The target is a DUF7053 domain-containing protein from Diaporthe, possibly just one domain of it.

Target sequence: MGRFEITYCGAIPAGVNKEKAVAVMHDHDGYFRAAEHYREHKELPDDSGSDHKVPSAIQARGAGSSPEVKIYSVRNEVPNPVFSSKVDTKYEVVDLVDGIWYRATSAMGVVNEGLWTVEEGSDGLQLSVSIQVECNVALKGLVKGQVQTGAEQIHKNLLAVMLK

Starting minibinder: GEEFEPKLYKIGNVIVFQESPNKVFVGIKKENKELHYDILGVAGFLELILTDEEIEELKRLAKEAKENPENYHKFRDYVIRLIREKQ

Predicted complex (target, then binder):
């Protein structure tokens, strides 16, 4: 078992208030589309979730009086001249007062939990993400590099959406 | 079971992750590039179910490639053949 954490934080452009930034984070379709290789997604039935409960700390931060876990199957497709690479990932997503939380269960036994937060920094609003990953120890170096770069790319794309 | 230790092969631009005795995930990097990035860490891989014979041949070619880089193409070509045969 390999475990690691990555974090990434960047300033939210001036002119974007917290309400707008959080609304962008709560747009699940927009969130999935921010991934470079996004192809499509569909919502799954409420009973499609894992047996693992949403952490109590996440539930306490949930938006609204009774935060719901929404479940999706998300397909990413990487162009490749040798073969078609399609990866389906199950996402469990919770809207938070100040962002979103997800748990993604992917191929190769990779489990990824991300916490995106809109927060007040010293120089204005910031968008931060903390990602906890469990995977086979043999994959750790490969997966960590991909997760780090992917998080940075999604962060950039989300900020671009916030400016529209 | 826990008796199988997953293995990762990186040979030239080909990556093979053997998750279980007969299941592999294969990725082929473009020249001078890493695999395509994603936040999930798994984009660009293809799952293949291989026979025992195919696994043994893959291992043999991997060993030959590690011993002599002139054999990288034999490993790559076999992986590509498996990809085409299994789709």
């Amino acid at each position: 078992m390999g475990r690691f954490e990555i974090t990434y934080c960047g300033a939210i452009p001036a002119g974007v208030n917290k309400e707008k930034a959080v609304a962008v984070m709560h747009d699940h379709d927009g969130y999935f589309r921010a991934a470079e290789h996004y192809r499509e997604h569909k919502e799954l039935p409420d009973d499609s979730g894992s047996d693992h409960k949403v952490p109590s700390a996440i539930q306490a931060r949930g938006a609204g009086s009774s935060p719901e876990v929404k479940i999706y199957s998300v397909r990413n497709e990487v162009p490749n001249p040798v073969f078609s690479s399609k990866v389906d990932t199950k996402y469990e997503v919770v809207d938070l007062v100040d962002g979103i939380w997800y748990r993604a269960t992917s191929a190769m036994g990779v489990v990824n939990e991300g916490l995106w937060t809109v927060e007040e920094g010293s120089d204005g609003l910031q968008l931060s993400v903390s990602i906890q990953v469990e995977c086979n120890v043999a994959l750790k170096g490969l997966v960590k590099g991909q997760v780090q770069t992917g998080a940075e790319q999604i962060h950039k794309n989300l900020l671009a959406v916030m400016l529209k | 079971g826990e008796e199988f230790e997953p293995k990762l092969y990186k040979i030239g631009n080909v990556i093979v992750f053997q998750e279980s005795p007969n299941k592999v995930f294969v990725g082929i990097k473009k020249e001078n590039k890493e695999l395509h990035y994603d936040i999930l860490g798994v984009a660009g891989f293809l799952e293949l179910i291989l026979t025992d014979e195919e696994i043994e041949e893959l291992k043999r070619l991997a060993k030959e490639a590690k011993e002599n880089p002139e054999n990288y193409h034999k490993f790559r070509d076999y992986v590509i053949r498996l990809i085409r045969e299994k789709q």

All structures and binding effects here are computed predictions, and experiments might show something different.

## Step 1: F17P, L35V, V42A

The binder's Phe17, in its second strand, rests against the target's Met108, Asn136 and Leu139. In the binder's interface loop, Leu35 grazes target Leu142 and Gln146, while Val42 meets Met108 and Val110.

The variant's predicted affinity sinks far below the starting design's, and no reliable complex emerges. Proline suits strands poorly and alanine offers less hydrophobic surface, so either could contribute. The start remains our working design.

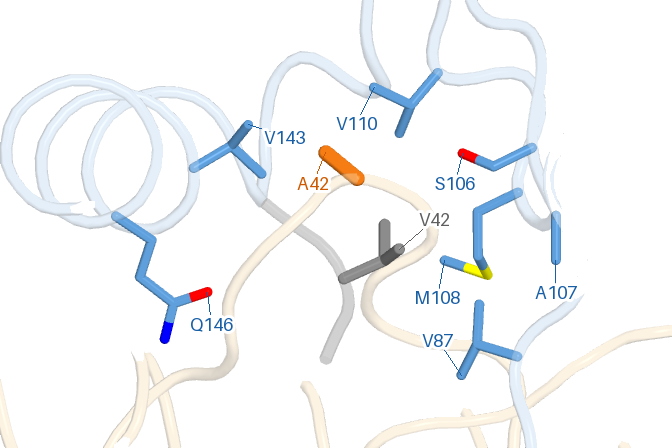
V42A near target Met108 and Val110, with the old side chain gray, the new one orange and target residues blue. In every panel, a dashed line is a polar contact in that particular model; the text goes by what most predictions agree on, which may be fewer bonds.

## Step 2: L8K, D38Q, L40F

Leu8, in the binder's first strand, touches target Ala138. In the loop, Asp38 skims the target around Asn76 and Gln146, and Leu40 lies against Thr89 and Tyr91.

This combination is likely a large setback, and its placement is uncertain. Burying lysine's charge where a leucine sat may be costly.

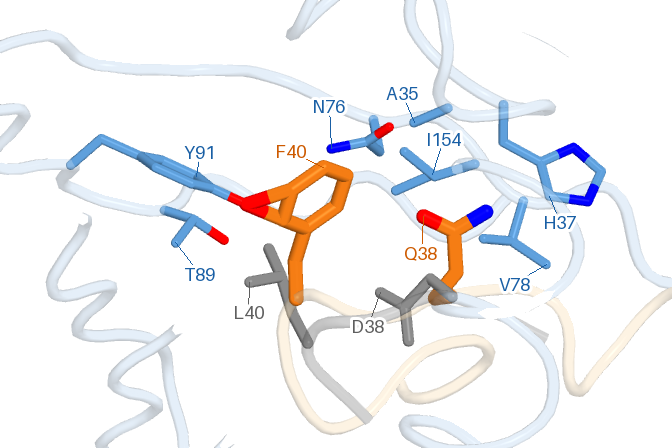
L40F and D38Q, with target Asn76, Thr89 and Tyr91.

## Step 3: F17L, F25V, Q87G

The binder's Phe17 and its third-strand neighbor Phe25 both contact target Met108. Gln87, at the binder's tail, has no lasting partner.

The mutated binder is predicted to underperform the working design badly, with no dependable docking. Aromatic rings pair well with methionine, so removing both is a plausible cause.

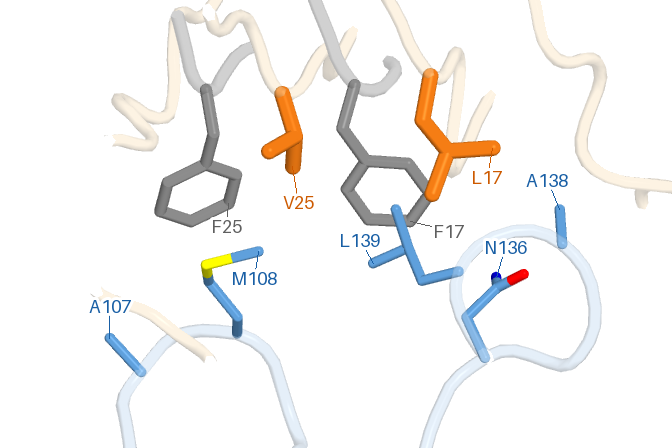
F17L and F25V around target Met108, Asn136 and Leu139.

## Step 4: L8Y, L35K, I83E

Besides Leu8 by target Ala138 and the peripheral Leu35, this step changes Ile83, which reaches from the binder's second helix to target Val82 and Phe83.

Our model suggests these mutations severely hinder recognition, leaving the complex unresolved. Glutamate is probably a poor partner for that greasy target loop.

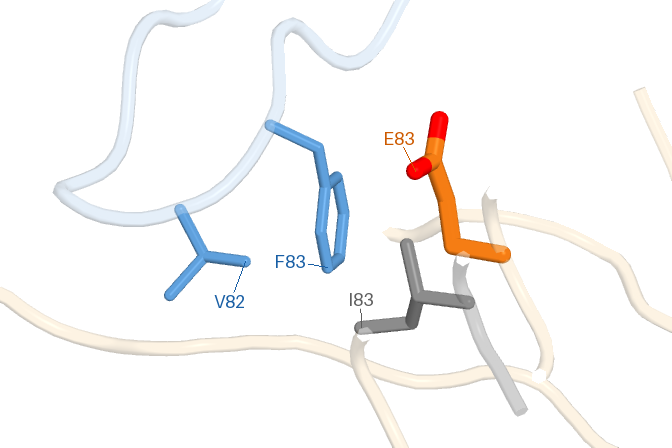
I83E beside target Val82 and Phe83.

## Step 5: F17L, L35E, V42L

The binder's Phe17 and Val42 share target Met108, while Leu35 sits loosely by Leu142 and Gln146.

Affinity probably falls well below the working design's, and no trustworthy arrangement appears. Everything removed is hydrophobic, and the lost ring, the new charge or crowding at position 42 could each be responsible.

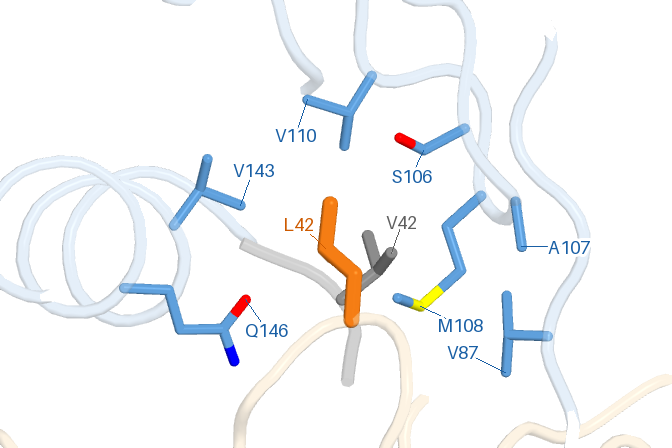
V42L among target Met108, Val110 and Val143.

## Step 6: E19D, G44H, I80F

Binder Glu19, in the second strand, brushes target Met108 and Gly109. Gly44 makes a backbone hydrogen bond from the loop to target Ser85, and helical Ile80 touches Val82.

The trio is likely a setback. Asp19 has no steady contact, Phe80 keeps target Val82, and His44 reaches His37, Asn76 and Val78. However, binder residues 44 and 45 both lose their bonds to Ser85, suggesting that glycine allows a close backbone approach.

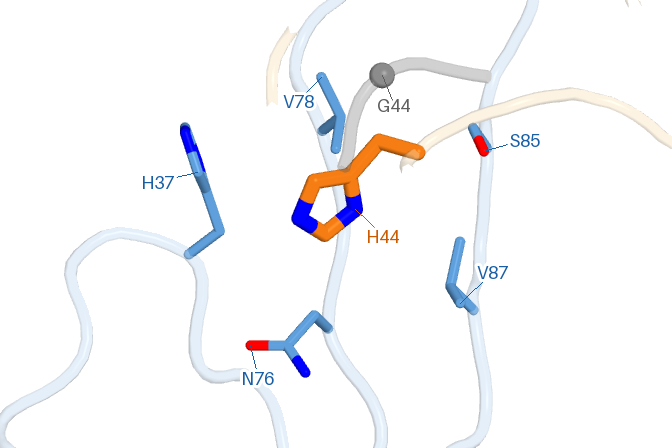
G44H with target His37, Asn76, Val78 and Ser85.

## Step 7: F17Q, V26A, I28T

Along with Phe17 at the target's Met108 patch, two third-strand binder residues change: Val26, just within reach of target Phe83, and Ile28, against Val82 and Phe83.

This binder is expected to fall far short of the working design, and its position is unclear. Trading nonpolar side chains for polar or smaller ones may weaken two hydrophobic patches at once.

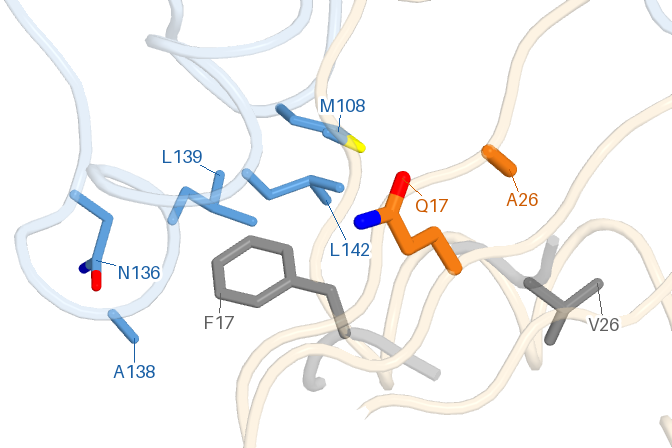
F17Q and V26A near target Met108 and Leu139, with the variant laid onto the earlier design's pose.

## Step 8: F25I, I28V, K30M

Binder Phe25 contacts target Met108, Ile28 covers Val82 and Phe83, and the loop residue Lys30 only grazes Pro81.

Our model suggests that recognition suffers greatly, with no convincing complex. The first two substitutions stay hydrophobic but shrink, hinting that shape and reach matter too.

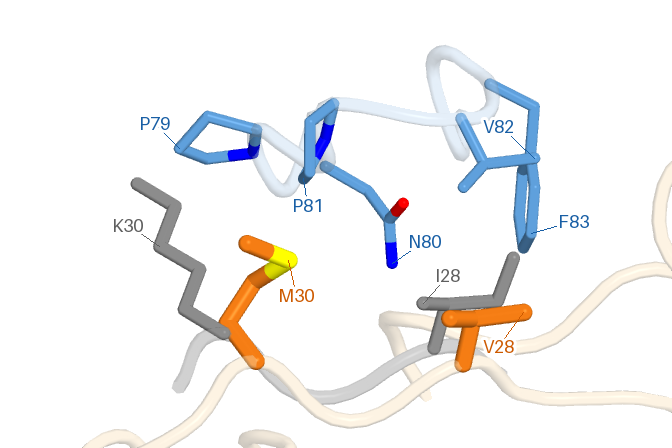
I28V and K30M along the target loop from Pro79 to Phe83.

## Step 9: L35F, I39R, F45T

In the binder's loop, Leu35 is marginal, but Ile39 nestles among target Ile131, Gly150, Ala151 and Ile154 and bonds through its backbone to Asn112. Phe45 touches target Met108 and Leu142, with a backbone bond to Ser85.

Affinity probably drops below the working design's. Phe35 finds no steady partner, Arg39 merely brushes target Gln146, and Thr45 retains only the Ser85 bond. Binder Val42 gains target Ala107, while Tyr37 loses Thr149. Arginine seems ill suited to the nonpolar pocket that isoleucine filled.

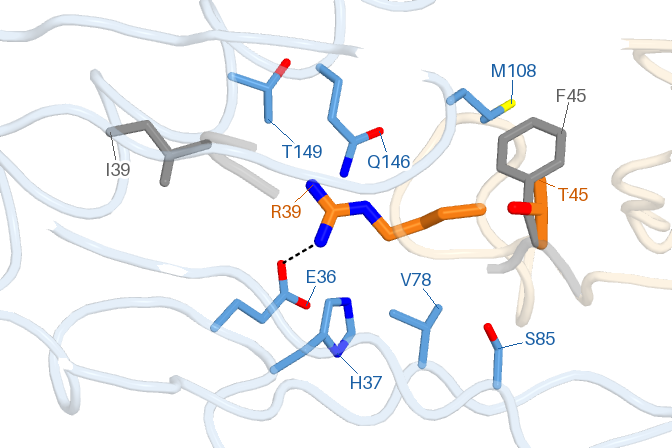
I39R and F45T with target Ser85, Met108 and Gln146, with the old binder laid onto the new pose.

## Step 10: L8V, I39S, L46K

Binder Leu8 meets target Ala138, Ile39 fills its pocket, and Leu46, in the fourth strand, leans on target Phe83.

These mutations are likely a step backward. Val8 and Lys46 keep the same partners. Ser39 preserves the backbone bond to target Asn112 and adds a hydrogen bond to Tyr91, but gives up the hydrophobic contacts, apparently a poor trade.

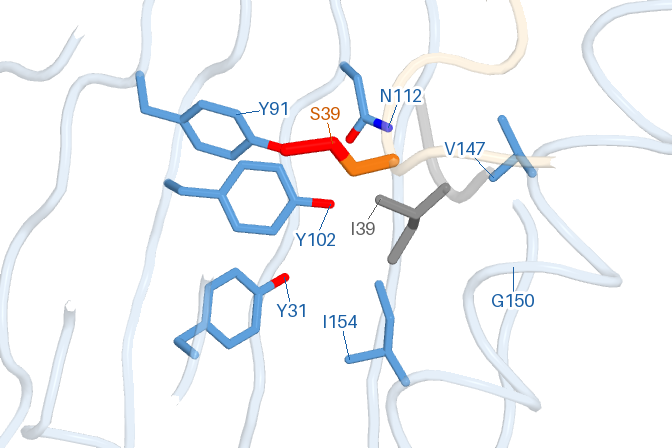
I39S with target Tyr91, Asn112 and Ile154.

## Step 11: F17L, F45V, L46M

The binder's Phe17 and Phe45 both touch target Met108, and Leu46 adjoins Phe83.

The variant is predicted to bind much less well than the working design and cannot be placed reliably. Once more, two rings around Met108 disappear together, which may leave it poorly covered.

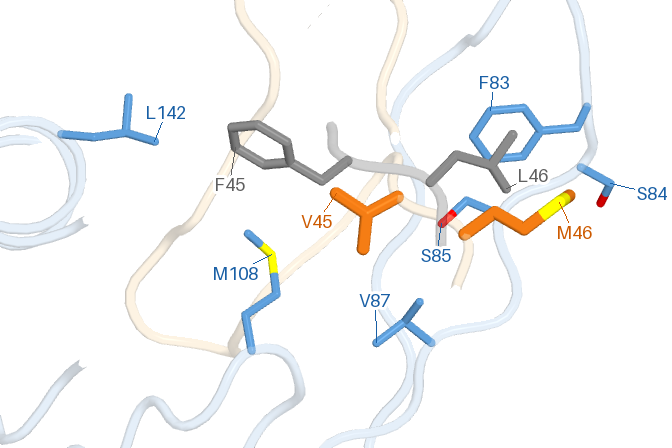
F45V and L46M near target Phe83, Met108 and Leu142.

## Step 12: F17M, E19P, F25L

All three binder positions lie in strands facing target Met108, the phenylalanines closely and Glu19 only glancingly.

Our model suggests a steep loss of recognition, without a settled complex. Flexible side chains may not substitute for flat rings, and proline could also disturb the binder's sheet.

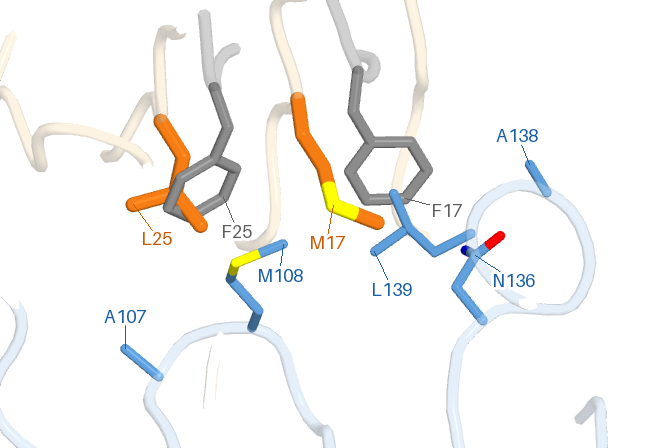
F17M and F25L around target Ala107, Met108 and Leu139.

## Step 13: F17L, I39V, G44F

This step alters the binder's Phe17 by target Met108, Ile39 in the pocket by Ile154, and Gly44 at Ser85.

Affinity probably sinks far beneath the working design's, and the docking is uncertain. Every variant with Leu17 has fared this way, though a less filled pocket or bulk at position 44 could contribute.

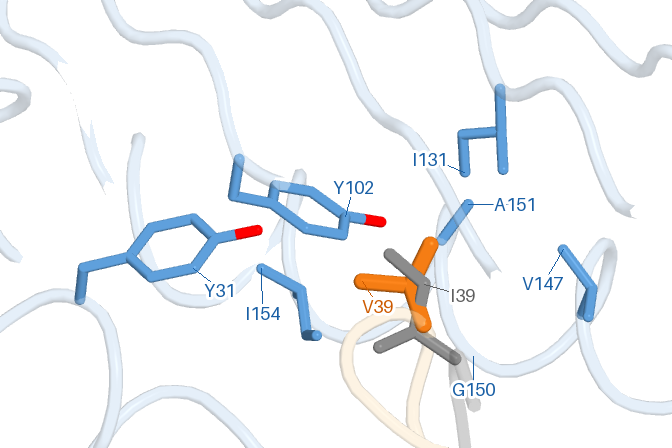
I39V among target Ile131, Gly150, Ala151 and Ile154.

## Step 14: L8V, L40F, L46K

The three binder leucines contact, in order, target Ala138, the Thr89 and Tyr91 pair, and Phe83.

The set is likely a setback. Val8 and Lys46 hold their partners, but Phe40 makes no lasting contact, perhaps because its rigid ring fits poorly. As in step 9, binder Val42 gains target Ala107 and Tyr37 loses Thr149, suggesting a shifted loop.

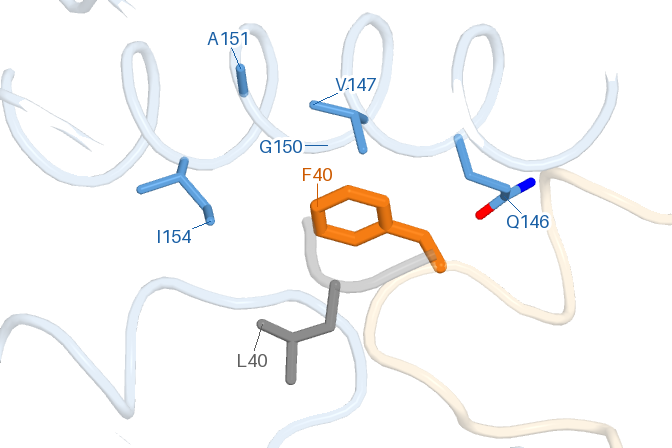
L40F near target Gln146, Gly150 and Ile154, with the old binder laid onto the new pose.

## Step 15: F17W, L35M, L40R

Binder Phe17 sits against target Met108, Asn136 and Leu139, Leu35 is at the fringe, and Leu40 touches target Thr89 and Tyr91.

This binder is predicted to outbind the working design and replaces it, carrying all three mutations forward. Trp17 keeps the old contacts and adds target Ala138. Arg40 retains its neighbors and hydrogen bonds to target Asn76 and Thr89, while Met35 has no steady contact. Binder Ala43 gains a backbone bond to target Gln146, and Pro6 leaves Asn136. The broader ring and new bonds may both help.

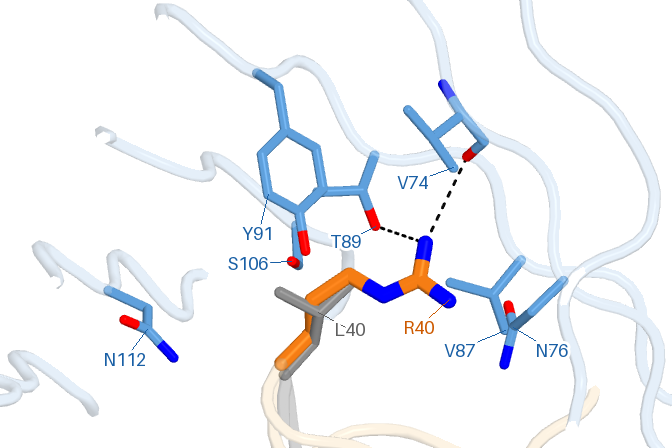
L40R with target Asn76, Thr89 and Tyr91.

## Step 16: I28F, Y37W, L46F

Binder Ile28 contacts target Val82 and Phe83, the latter shared with Leu46. In the loop, Tyr37 hydrogen bonds to target Glu36 and lies along Thr149 and Gln153.

Our model suggests that these larger rings hinder recognition, so the working design stands. Phe28 moves to target Pro81, Phe46 spreads around Phe83, and Trp37 relocates to Met108, Val110, Val143 and Gln146. New backbone bonds form, but binder Arg40 loses its bond to target Thr89 and His36 leaves Val78. The extra bulk seems to rearrange the interface unfavorably.

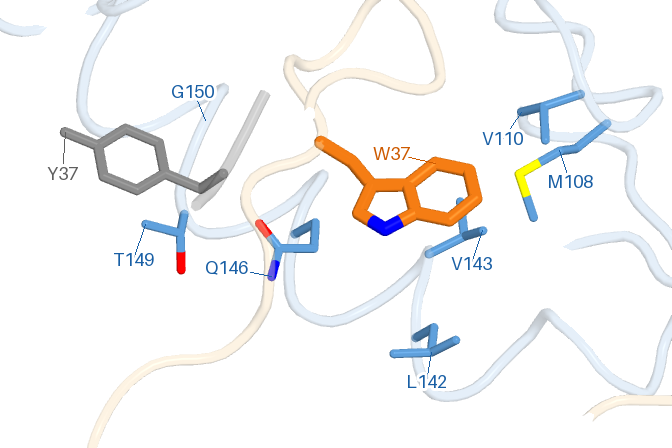
Y37W near target Met108, Val110, Val143 and Gln146.

## Step 17: W17F, Y37R, R40K

Binder Trp17 covers the target's Met108 patch, Tyr37 bonds to Glu36, and Arg40 bonds to Asn76 and Thr89.

Affinity probably ends up far below the working design's, and nothing is kept. Phe17 loses target Ala138, Arg37 only skims Thr149, and Lys40 moves to Ile154. Binder Ile39 also loses target Asn112 and Ile131, so a dislodged loop may explain much of the decline.

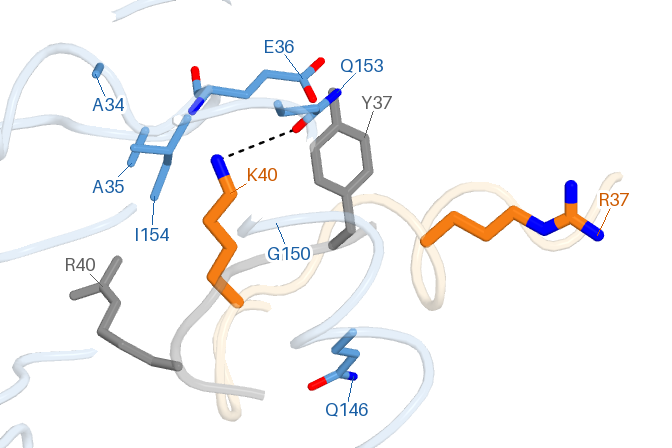
R40K and Y37R near target Glu36, Gln153 and Ile154.

## Step 18: R40A, F45Y, I80V

Binder Arg40 engages target Asn76, Thr89 and Tyr91. Phe45 touches target Met108 and Leu142 and bonds to Ser85, while Ile80 meets Val82.

The combination is likely an improvement and becomes the working design. Ala40 keeps target Thr89 and forms a backbone bond to Ser106, Tyr45 retains Met108 and Ser85, and Val80 still reaches Val82. Binder Leu8 and Ile15 now contact target Leu142, and Ile28 bonds through its backbone to Asn80. Arginine's hydrogen bonds appear dispensable, and alanine may let the loop settle closer, though no single mutation can take the credit.

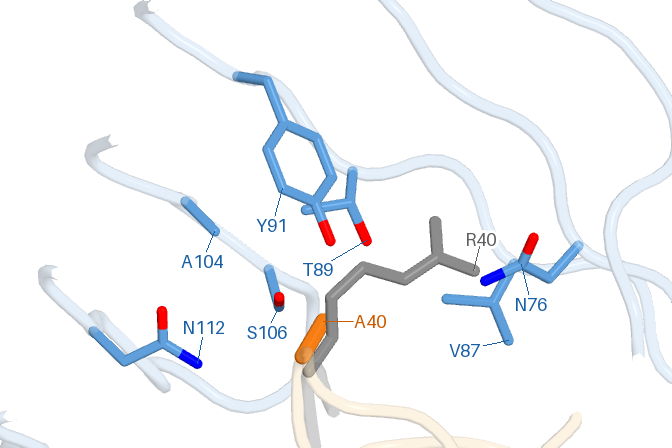
R40A with target Thr89, Tyr91 and Ser106.

## What this target wants

The best design comes from step 18 and differs from the start by F17W, L35M, L40A, F45Y and I80V. It is predicted to bind far better than the start, with a confidently modelled interface.

Final sequence: GEEFEPKLYKIGNVIVWQESPNKVFVGIKKENKEMHYDIAGVAGYLELILTDEEIEELKRLAKEAKENPENYHKFRDYVVRLIREKQ

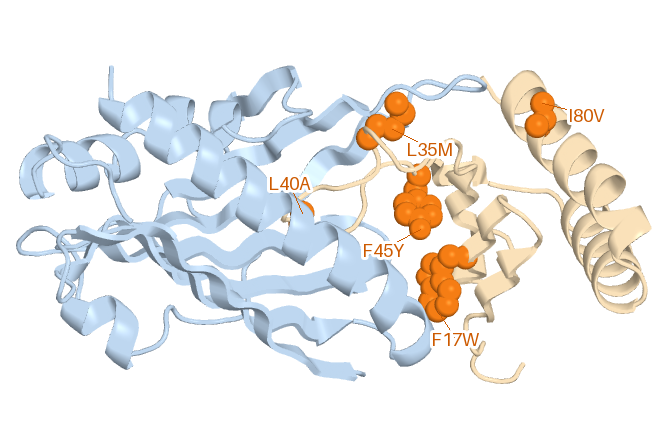
The final complex, with the target pale blue, the binder pale orange and side chains that differ from the start as orange spheres.

Since mutations always came in groups, preferences at single positions are inferences. The predictions favor aromatic rings at binder positions 17, 25 and 45 around target Met108, especially tryptophan at 17. Every variant without a ring at 17 or 25 lost its reliable docking.

In the binder's loop, they favor Ile39 in the pocket by target Ile131 and Ile154, Val42 against Met108 and Val110, and Tyr37 along Thr149. Backbone hydrogen bonds to target Ser85, Ser106, Asn112 and Gln146 secure this stretch, with Gly44 apparently leaving room. Position 40 accommodates alanine or arginine, while variants with phenylalanine or lysine there fared worse.

At the edges, the predictions favor aliphatic side chains: binder positions 8 and 15 against target Leu142, and 28, 46, 80 and 83 around Val82 and Phe83. They disfavor charged or polar replacements at these sites or at 39, bulk at 44, and proline in the binder's strands.